A binder that settles across helices faces a chemical problem: it has to cover their greasy side chains while accommodating the charged and polar ones nearby. The site on Protein C10 from Lygus hesperus is such a mixture, with methionines, leucines and aromatic rings alongside arginines and glutamines. Here a script edits a 126-residue nanobody against it, and each variant is compared with the parent, the best design so far. All structures and outcomes are computed, and no affinity has been measured.

Target sequence: MMSDPSIFTPETARAALNAILEALEQEDNAVKINEAKVGAGNDMLKVMQYVFPLIVQVEMDVIKKFGFTDTREGIIQFTQLIVSLEKEDDIVADLHSQVRGYYLPPVTISNDMGL

Starting nanobody: QVQLQESGGGLVQAGGSLTLSCAVSGLELYYYDIGWFRQAPGKEREFVAAIMTLPDFAYYTDSVKGRFTISRDNAKNTVFLQMNSLKPEDTAVYYCAAGLFFDGETIVKPGKYDYWGQGTQVTVSS

Predicted starting complex, target first:
Amino acid sequence: MMSDPSIFTPETARAALNAILEALEQEDNAVKINEAKVGAGNDMLKVMQYVFPLIVQVEMDVIKKFGFTDTREGIIQFTQLIVSLEKEDDIVADLHSQVRGYYLPPVTISNDMGL
Amino acid sequence: QVQLQESGGGLVQAGGSLTLSCAVSGLELYYYDIGWFRQAPGKEREFVAAIMTLPDFAYYTDSVKGRFTISRDNAKNTVFLQMNSLKPEDTAVYYCAAGLFFDGETIVKPGKYDYWGQGTQVTVSS
């Protein structure tokens, strides 16, 4: 059965994504994430092995408070709802992009000013 | 009943291109990670590329980086492997596989995938 606190709205999605970003910025999490990033360097397999699990753990801890299970299935269900809502809400899309920025490389770097 | 069906293999000259397809039925592609593996005669099956759902990320073995591109079309429930600048060393049977993972160590290991296609032959002549 899908976890659903009756309705998952753009407002609830914004709240959940902001809570995730705030949790990622907490000192304890930020230190662990930075140490993992330093250890992984530019090796994307190591990023997926050491950095991404830390991010997912934070996401699972937060979304549990929004009625999702703290499992792969729960995080995928949450993400599926976010992806659906970002089609109708640009703030949801922006917040989701910020969360993904913790583990995904920049999309384009060759044409950016300031490289 | 989950089925993965590869297509698009064939004979091509070195420097040429092929597009492989992996059509998936019996599961929703969005929930799964898909890997491509290949096996040359007398060799162990080896990792080529994977596309993950969580995160939405593609990873390639070093020997194919810059030449191969993995992509997915969730509406068609299909994963693609675009192979450019093919070399005789790329000659193999190519398999797609599906699994559920959190990390990169698991995506390169064939034994961790739950479902497999039957394979499609790619032959690159000099």

Numbering runs sequentially along each chain, with no antibody scheme. Edits always belong to the nanobody, whose binding loops are CDR1, CDR2 and CDR3.

## Methionine 52

What does Met52Ile do in CDR2? The variant ranks higher and becomes the parent. The methionine has no consistent contact, and isoleucine only grazes the target's Met48. However, the nanobody's Tyr59 and Ile107 now pack against that residue, while its Leu54 and Pro55 each lose a contact. The stiffer, branched side chain may work by repositioning its neighbours.

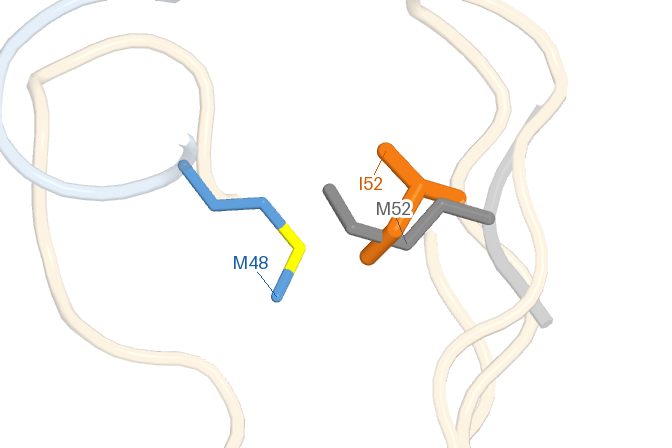
Met52Ile beside the target's Met48, with the old side chain gray, the new one orange and target residues blue. These views use one predicted model apiece and draw its polar contacts as dashes; the text counts only contacts that most of the models share.

## Edits in all three loops

How do Tyr31Glu, Phe57Leu, Tyr59Asp and Ile107Val fare together? They underperform badly in silico, and the model cannot place the nanobody reliably. In the parent, Tyr31 lies against the target's Glu73, Ile76 and Gln77, while the other three share its hydrophobic patch around Met48. Trading rings for acids and shrinking greasy side chains plausibly suits neither region, though no single edit can be blamed.

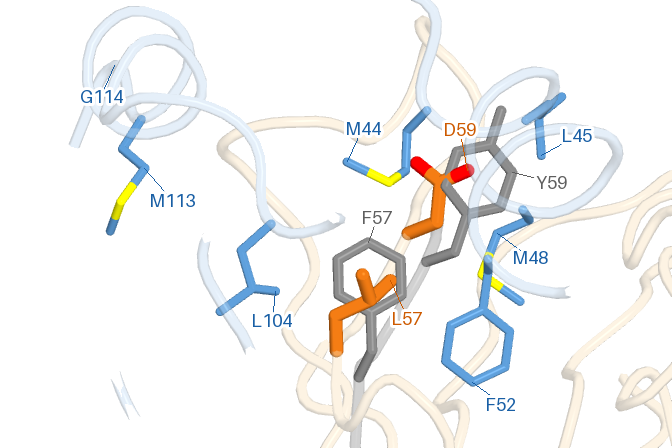
Phe57Leu and Tyr59Asp, with target residues including Met44, Leu45, Met48 and Phe52.

## Positions 55 and 106

What follows from Pro55Ala in CDR2 and Thr106Leu in CDR3? The pair is expected to reduce affinity sharply. Proline packs against the target's Phe52 and Tyr103, and its backbone hydrogen-bonds to the target's Arg100. Alanine merely brushes the target's Met44 and Leu104, and the nanobody shifts. Residue 106 stays at the fringe either way.

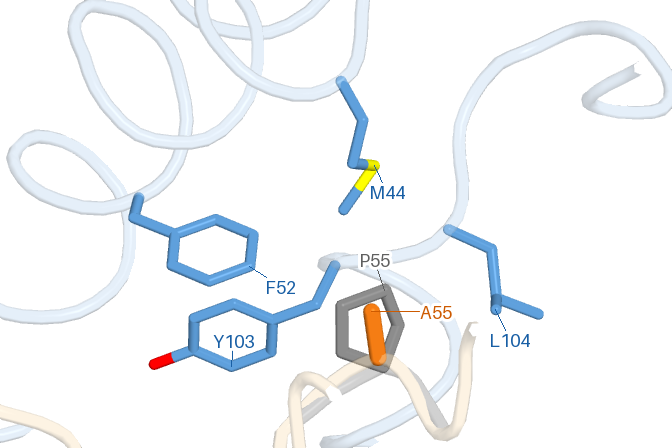
Pro55Ala with the target's Met44, Phe52, Tyr103 and Leu104, the old binder laid onto the new pose.

## Proline 55 alone

And Pro55Ala by itself? It ranks lower, though less drastically. Alanine keeps the target's Tyr103 but loses its Phe52 and Arg100. The pose moves again, taking the nanobody's Tyr30 off the target's Ile76 and Gln80. In this parent, the proline ring may help hold CDR2 in place.

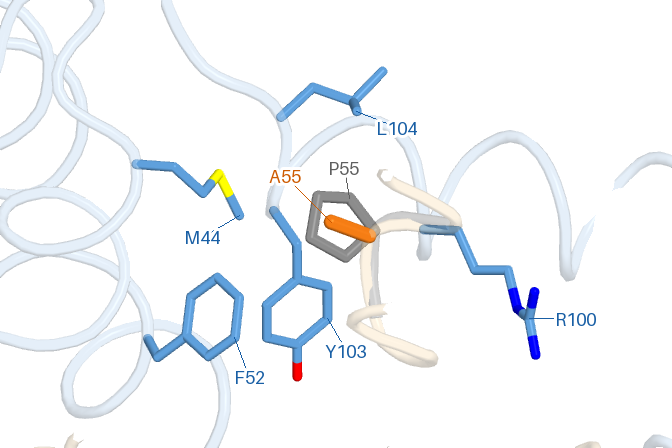
Pro55Ala with the target's Phe52, Arg100 and Tyr103, the old binder laid onto the new pose.

## A ring at 33

What happens with Asp33Tyr in CDR1? By the model, the variant is far less likely to bind, and no dependable pose emerges. Aspartate forms a salt bridge with the target's Arg72. A bulky, neutral tyrosine cannot supply that charge pairing, which may explain the drop.

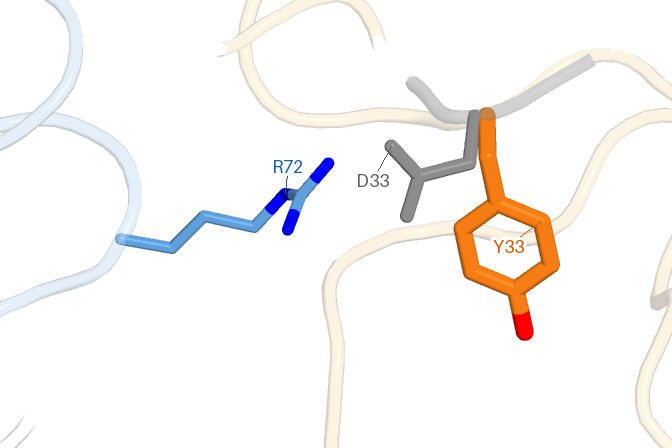
Asp33Tyr near the target's Arg72, the variant laid onto the parent's pose.

## Another acid at 33

How does Asp33Glu compare with the parent? It too ranks far lower, with no convincing pose. Glutamate keeps the charge but adds a carbon. Taken with the tyrosine result, this suggests that the parent's bridge to the target's Arg72 depends on a short acid, with little room for anything larger.

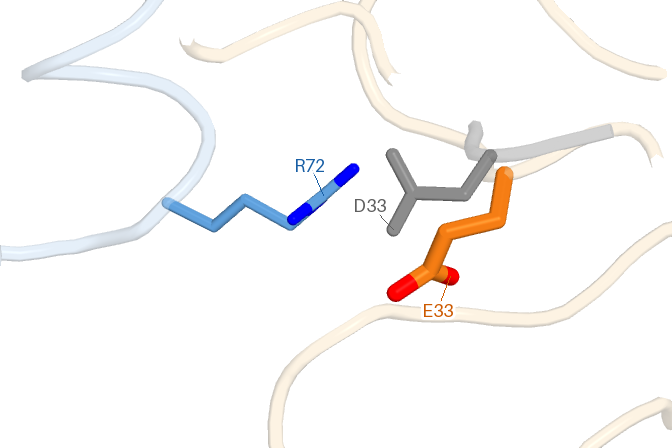
Asp33Glu near the target's Arg72, the variant laid onto the parent's pose.

## Threonine 53

What about Thr53Asn in CDR2? It underperforms by a wide margin in silico, again without a settled pose. Threonine rests against the target's Ile76. Asparagine lacks its methyl group and branching, so packing or loop shape may suffer, although one contact hardly explains so large a fall.

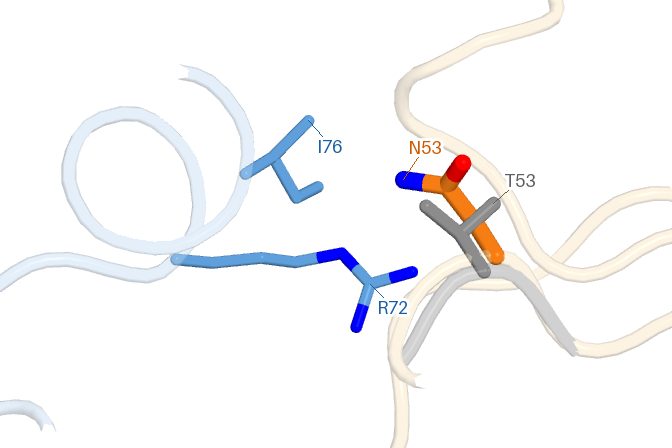
Thr53Asn near the target's Arg72 and Ile76, the variant laid onto the parent's pose.

## Positions 102 and 105

Where do Phe102Leu and Glu105Val take CDR3? The pair is expected to enhance affinity, and both edits are kept. Phenylalanine lies against the target's Val56, Met60 and Arg72, whereas leucine finds no lasting partner. Valine hydrogen-bonds through its backbone to the target's Gln49, where glutamate had no stable contact. The nanobody's Leu54 also picks up the target's Val56 while leaving Ile76. The loops may simply seat better, but the two contributions cannot be separated.

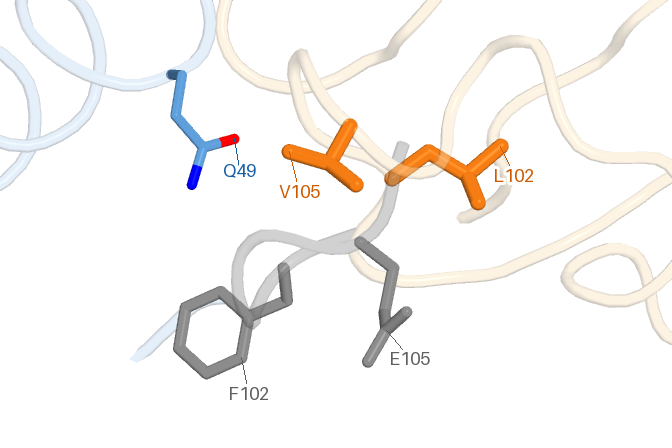
Phe102Leu and Glu105Val with the target's Gln49, the old binder laid onto the new pose.

## Three rings and an isoleucine

How does the model treat Tyr31Phe, Phe57Leu, Phe101Leu and Ile107Pro? It ranks them far lower and finds no trustworthy pose. Tyr31 hydrogen-bonds to the target's Glu73, and phenylalanine lacks its hydroxyl. The leucines replace rings lying against the target's Met44, Met48 and Phe52 (position 57) and Arg72 (position 101). Proline constrains the backbone where isoleucine meets the target's Met48. Any of these could matter.

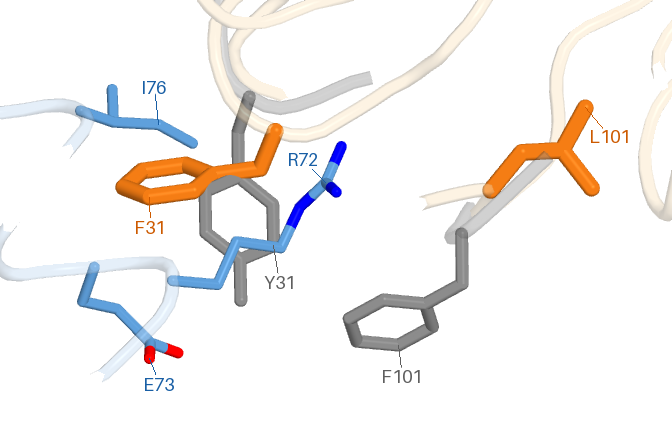
Tyr31Phe and Phe101Leu near the target's Arg72, Glu73 and Ile76, the variant laid onto the parent's pose.

## Across CDR2 and CDR3

What comes of Pro55Ala, Phe57Tyr, Leu100Asp and Gly104Thr? The variant outperforms the parent in silico, and all four edits carry forward. The pose shifts, and Asp100 forms a salt bridge with the target's Arg72, which leucine only skimmed, while the nanobody's Asp33 gives up its bridge.

Ala55 keeps proline's packing against the target's Phe52 and Tyr103, adding Met48 and a backbone hydrogen bond to Arg100. Tyr57 trades the target's Phe52 for its Leu104, and Thr104 loses glycine's backbone bond to the target's Gln49. No edit can take sole credit, but alanine at 55, costly earlier, evidently depends on its surroundings.

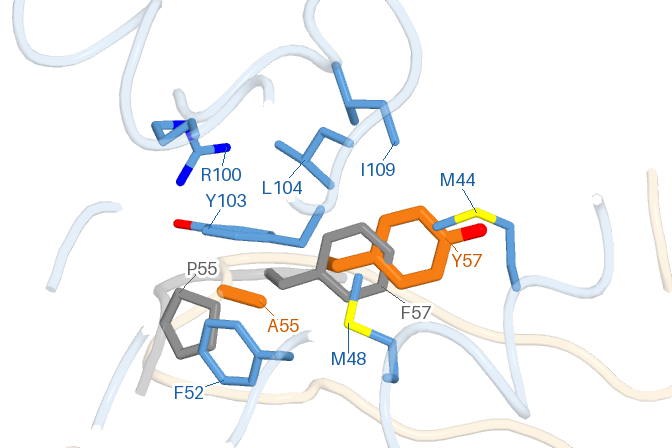
Pro55Ala and Phe57Tyr among the target's Met44, Met48, Phe52, Arg100, Tyr103 and Leu104.

## Positions 57 and 101

What do Tyr57Trp and Phe101Pro change? The ranking stays about level, so the parent remains. Tryptophan covers the same target residues as tyrosine: Met44, Met48 and Leu104. Proline keeps the target's Arg72 but loses Ile75 and Ile76. Either both edits are tolerated or their effects cancel.

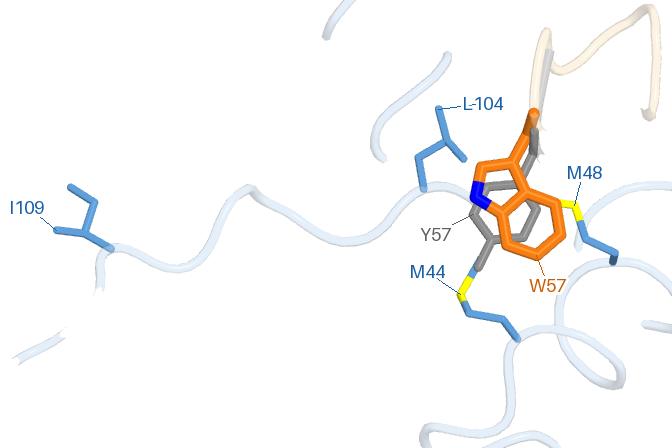
Tyr57Trp with the target's Met44, Met48, Leu104 and Ile109.

## Positions 54 and 59

How do Leu54Val and Tyr59Gln fare in CDR2? They are expected to reduce affinity greatly. Leucine spans the target's Phe52, Val56, Ile75 and Ile76. In a shifted pose, the shorter valine keeps only Phe52 of these and meets the target's Met48 and Tyr103 instead. Glutamine still touches the target's Leu45, as tyrosine does. Lost reach at 54 is a plausible cause, though untested alone.

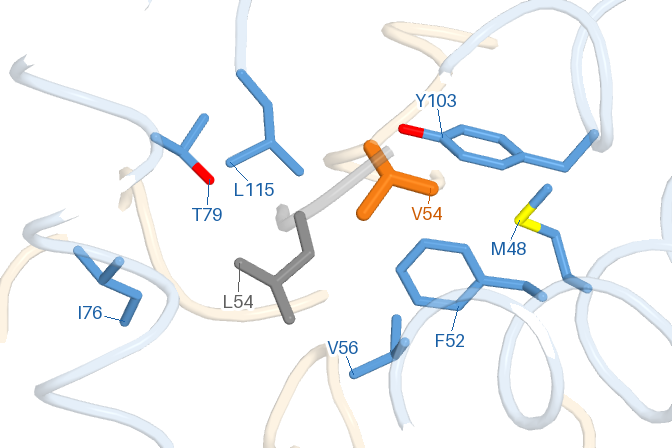
Leu54Val among the target's Met48, Phe52, Val56, Ile76 and Tyr103.

## Phenylalanine 101

What is the effect of Phe101Ile in CDR3? The variant is more likely to bind, by the model, and becomes the parent. Isoleucine retains the target's Arg72 and Ile76 but lets go of Ile75, and the nanobody's Tyr32 gains a hydrogen bond to Arg72. A compact hydrophobic side chain may leave the arginine better placed for its polar partners.

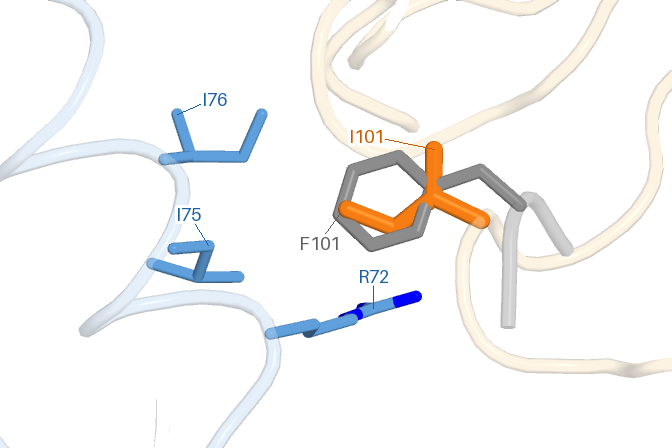
Phe101Ile beside the target's Arg72, Ile75 and Ile76.

## Threonine 106

And Thr106Ile, further along CDR3? Predicted affinity is essentially unchanged, and the edit is not kept. Isoleucine preserves threonine's packing against the target's Gln49 and adds Leu45. Other nanobody residues already cover that leucine, so the extra contact may be redundant.

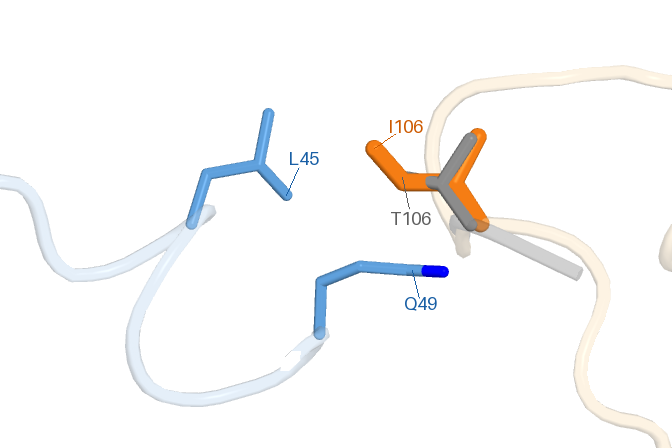
Thr106Ile beside the target's Leu45 and Gln49.

## Polar side chains in CDR3

What happens with Leu102Ser and Thr106Gln? The pair ranks lower. In this parent, Leu102 packs against the target's Met60 and Arg72, and Thr106 against its Gln49. Neither replacement holds a contact, and the hydrogen bond from the nanobody's Tyr32 disappears. New backbone hydrogen bonds nearby apparently do not make up for these losses.

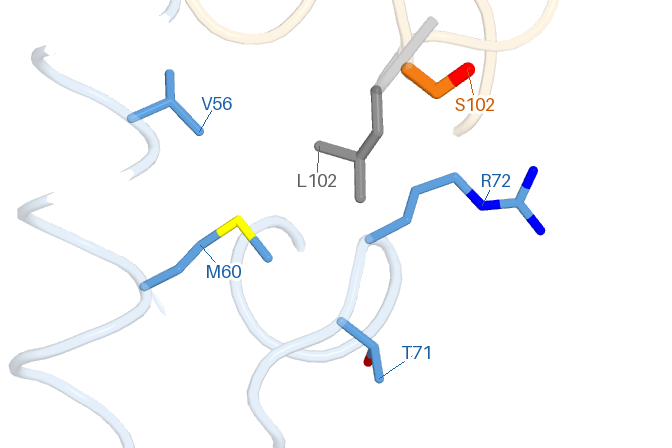
Leu102Ser with the target's Val56, Met60, Thr71 and Arg72.

## Across CDR1 and CDR3

How do Tyr30Trp, Tyr31Val, Ile101Tyr and Val108Ile perform? They underperform heavily in silico. Tryptophan adds the target's Glu73 and Gln80 to Ile76, and residue 108 stays on its Leu45. Valine at 31, however, loses packing against the target's Arg72 and Glu73, despite gaining a backbone bond to the arginine. Tyr101 leaves the target's Arg72 and Ile76 for its Phe52. The nanobody's Asp33 regains its salt bridge as Tyr32 loses its hydrogen bond. Poorer packing around the arginine may be responsible, but no edit is isolated.

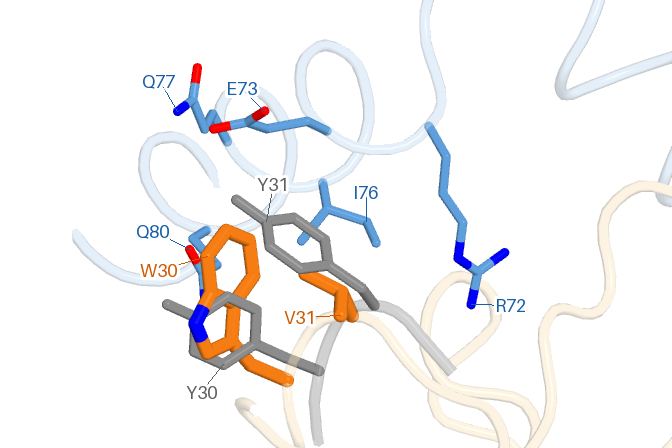
Tyr30Trp and Tyr31Val with the target's Arg72, Glu73, Ile76, Gln77 and Gln80.

## What the target asks for

The best design is the variant that introduced Phe101Ile, which also carries Met52Ile, Pro55Ala, Phe57Tyr, Leu100Asp, Phe102Leu, Gly104Thr and Glu105Val. It ranks far higher than the start, with a confidently predicted interface.

Final nanobody: QVQLQESGGGLVQAGGSLTLSCAVSGLELYYYDIGWFRQAPGKEREFVAAIITLADYAYYTDSVKGRFTISRDNAKNTVFLQMNSLKPEDTAVYYCAAGDILDTVTIVKPGKYDYWGQGTQVTVSS

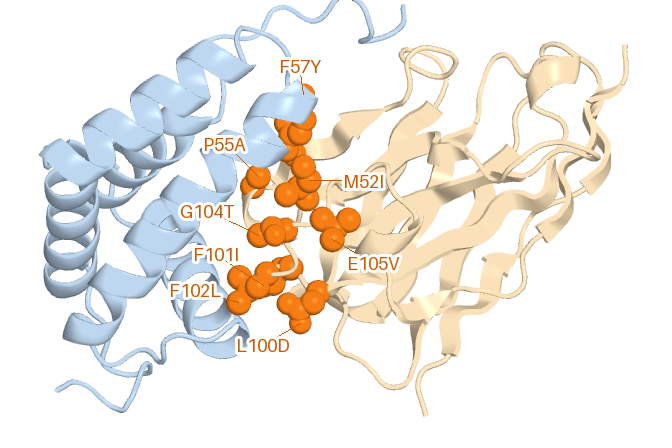
The final complex, with the target pale blue, the nanobody pale orange and side chains that differ from the start as orange spheres.

The predictions favor a short acid paired with the target's Arg72, supplied first by the nanobody's Asp33 and finally by Asp100. Around that arginine, they favor the nanobody's Tyr31, Ile101 and Leu102 for packing and Tyr32 for a hydrogen bond.

They also favor hydrophobic cover elsewhere. The nanobody's Ile52, Leu54 and Ala55 surround the target's Phe52, with Leu54 reaching across to its Ile75 and Ile76. An aromatic ring at 57 covers the target's Met44 and Met48, while the nanobody's Tyr59, Ile107 and Val108 cover its Leu45.

The predictions argue against enlarging Asp33 while it holds the bridge, against asparagine at 53, and against alanine at 55 without accompanying changes. Shortening Leu54, replacing Tyr31 and making the hydrophobic contacts polar also look risky, although that evidence comes only from combined edits.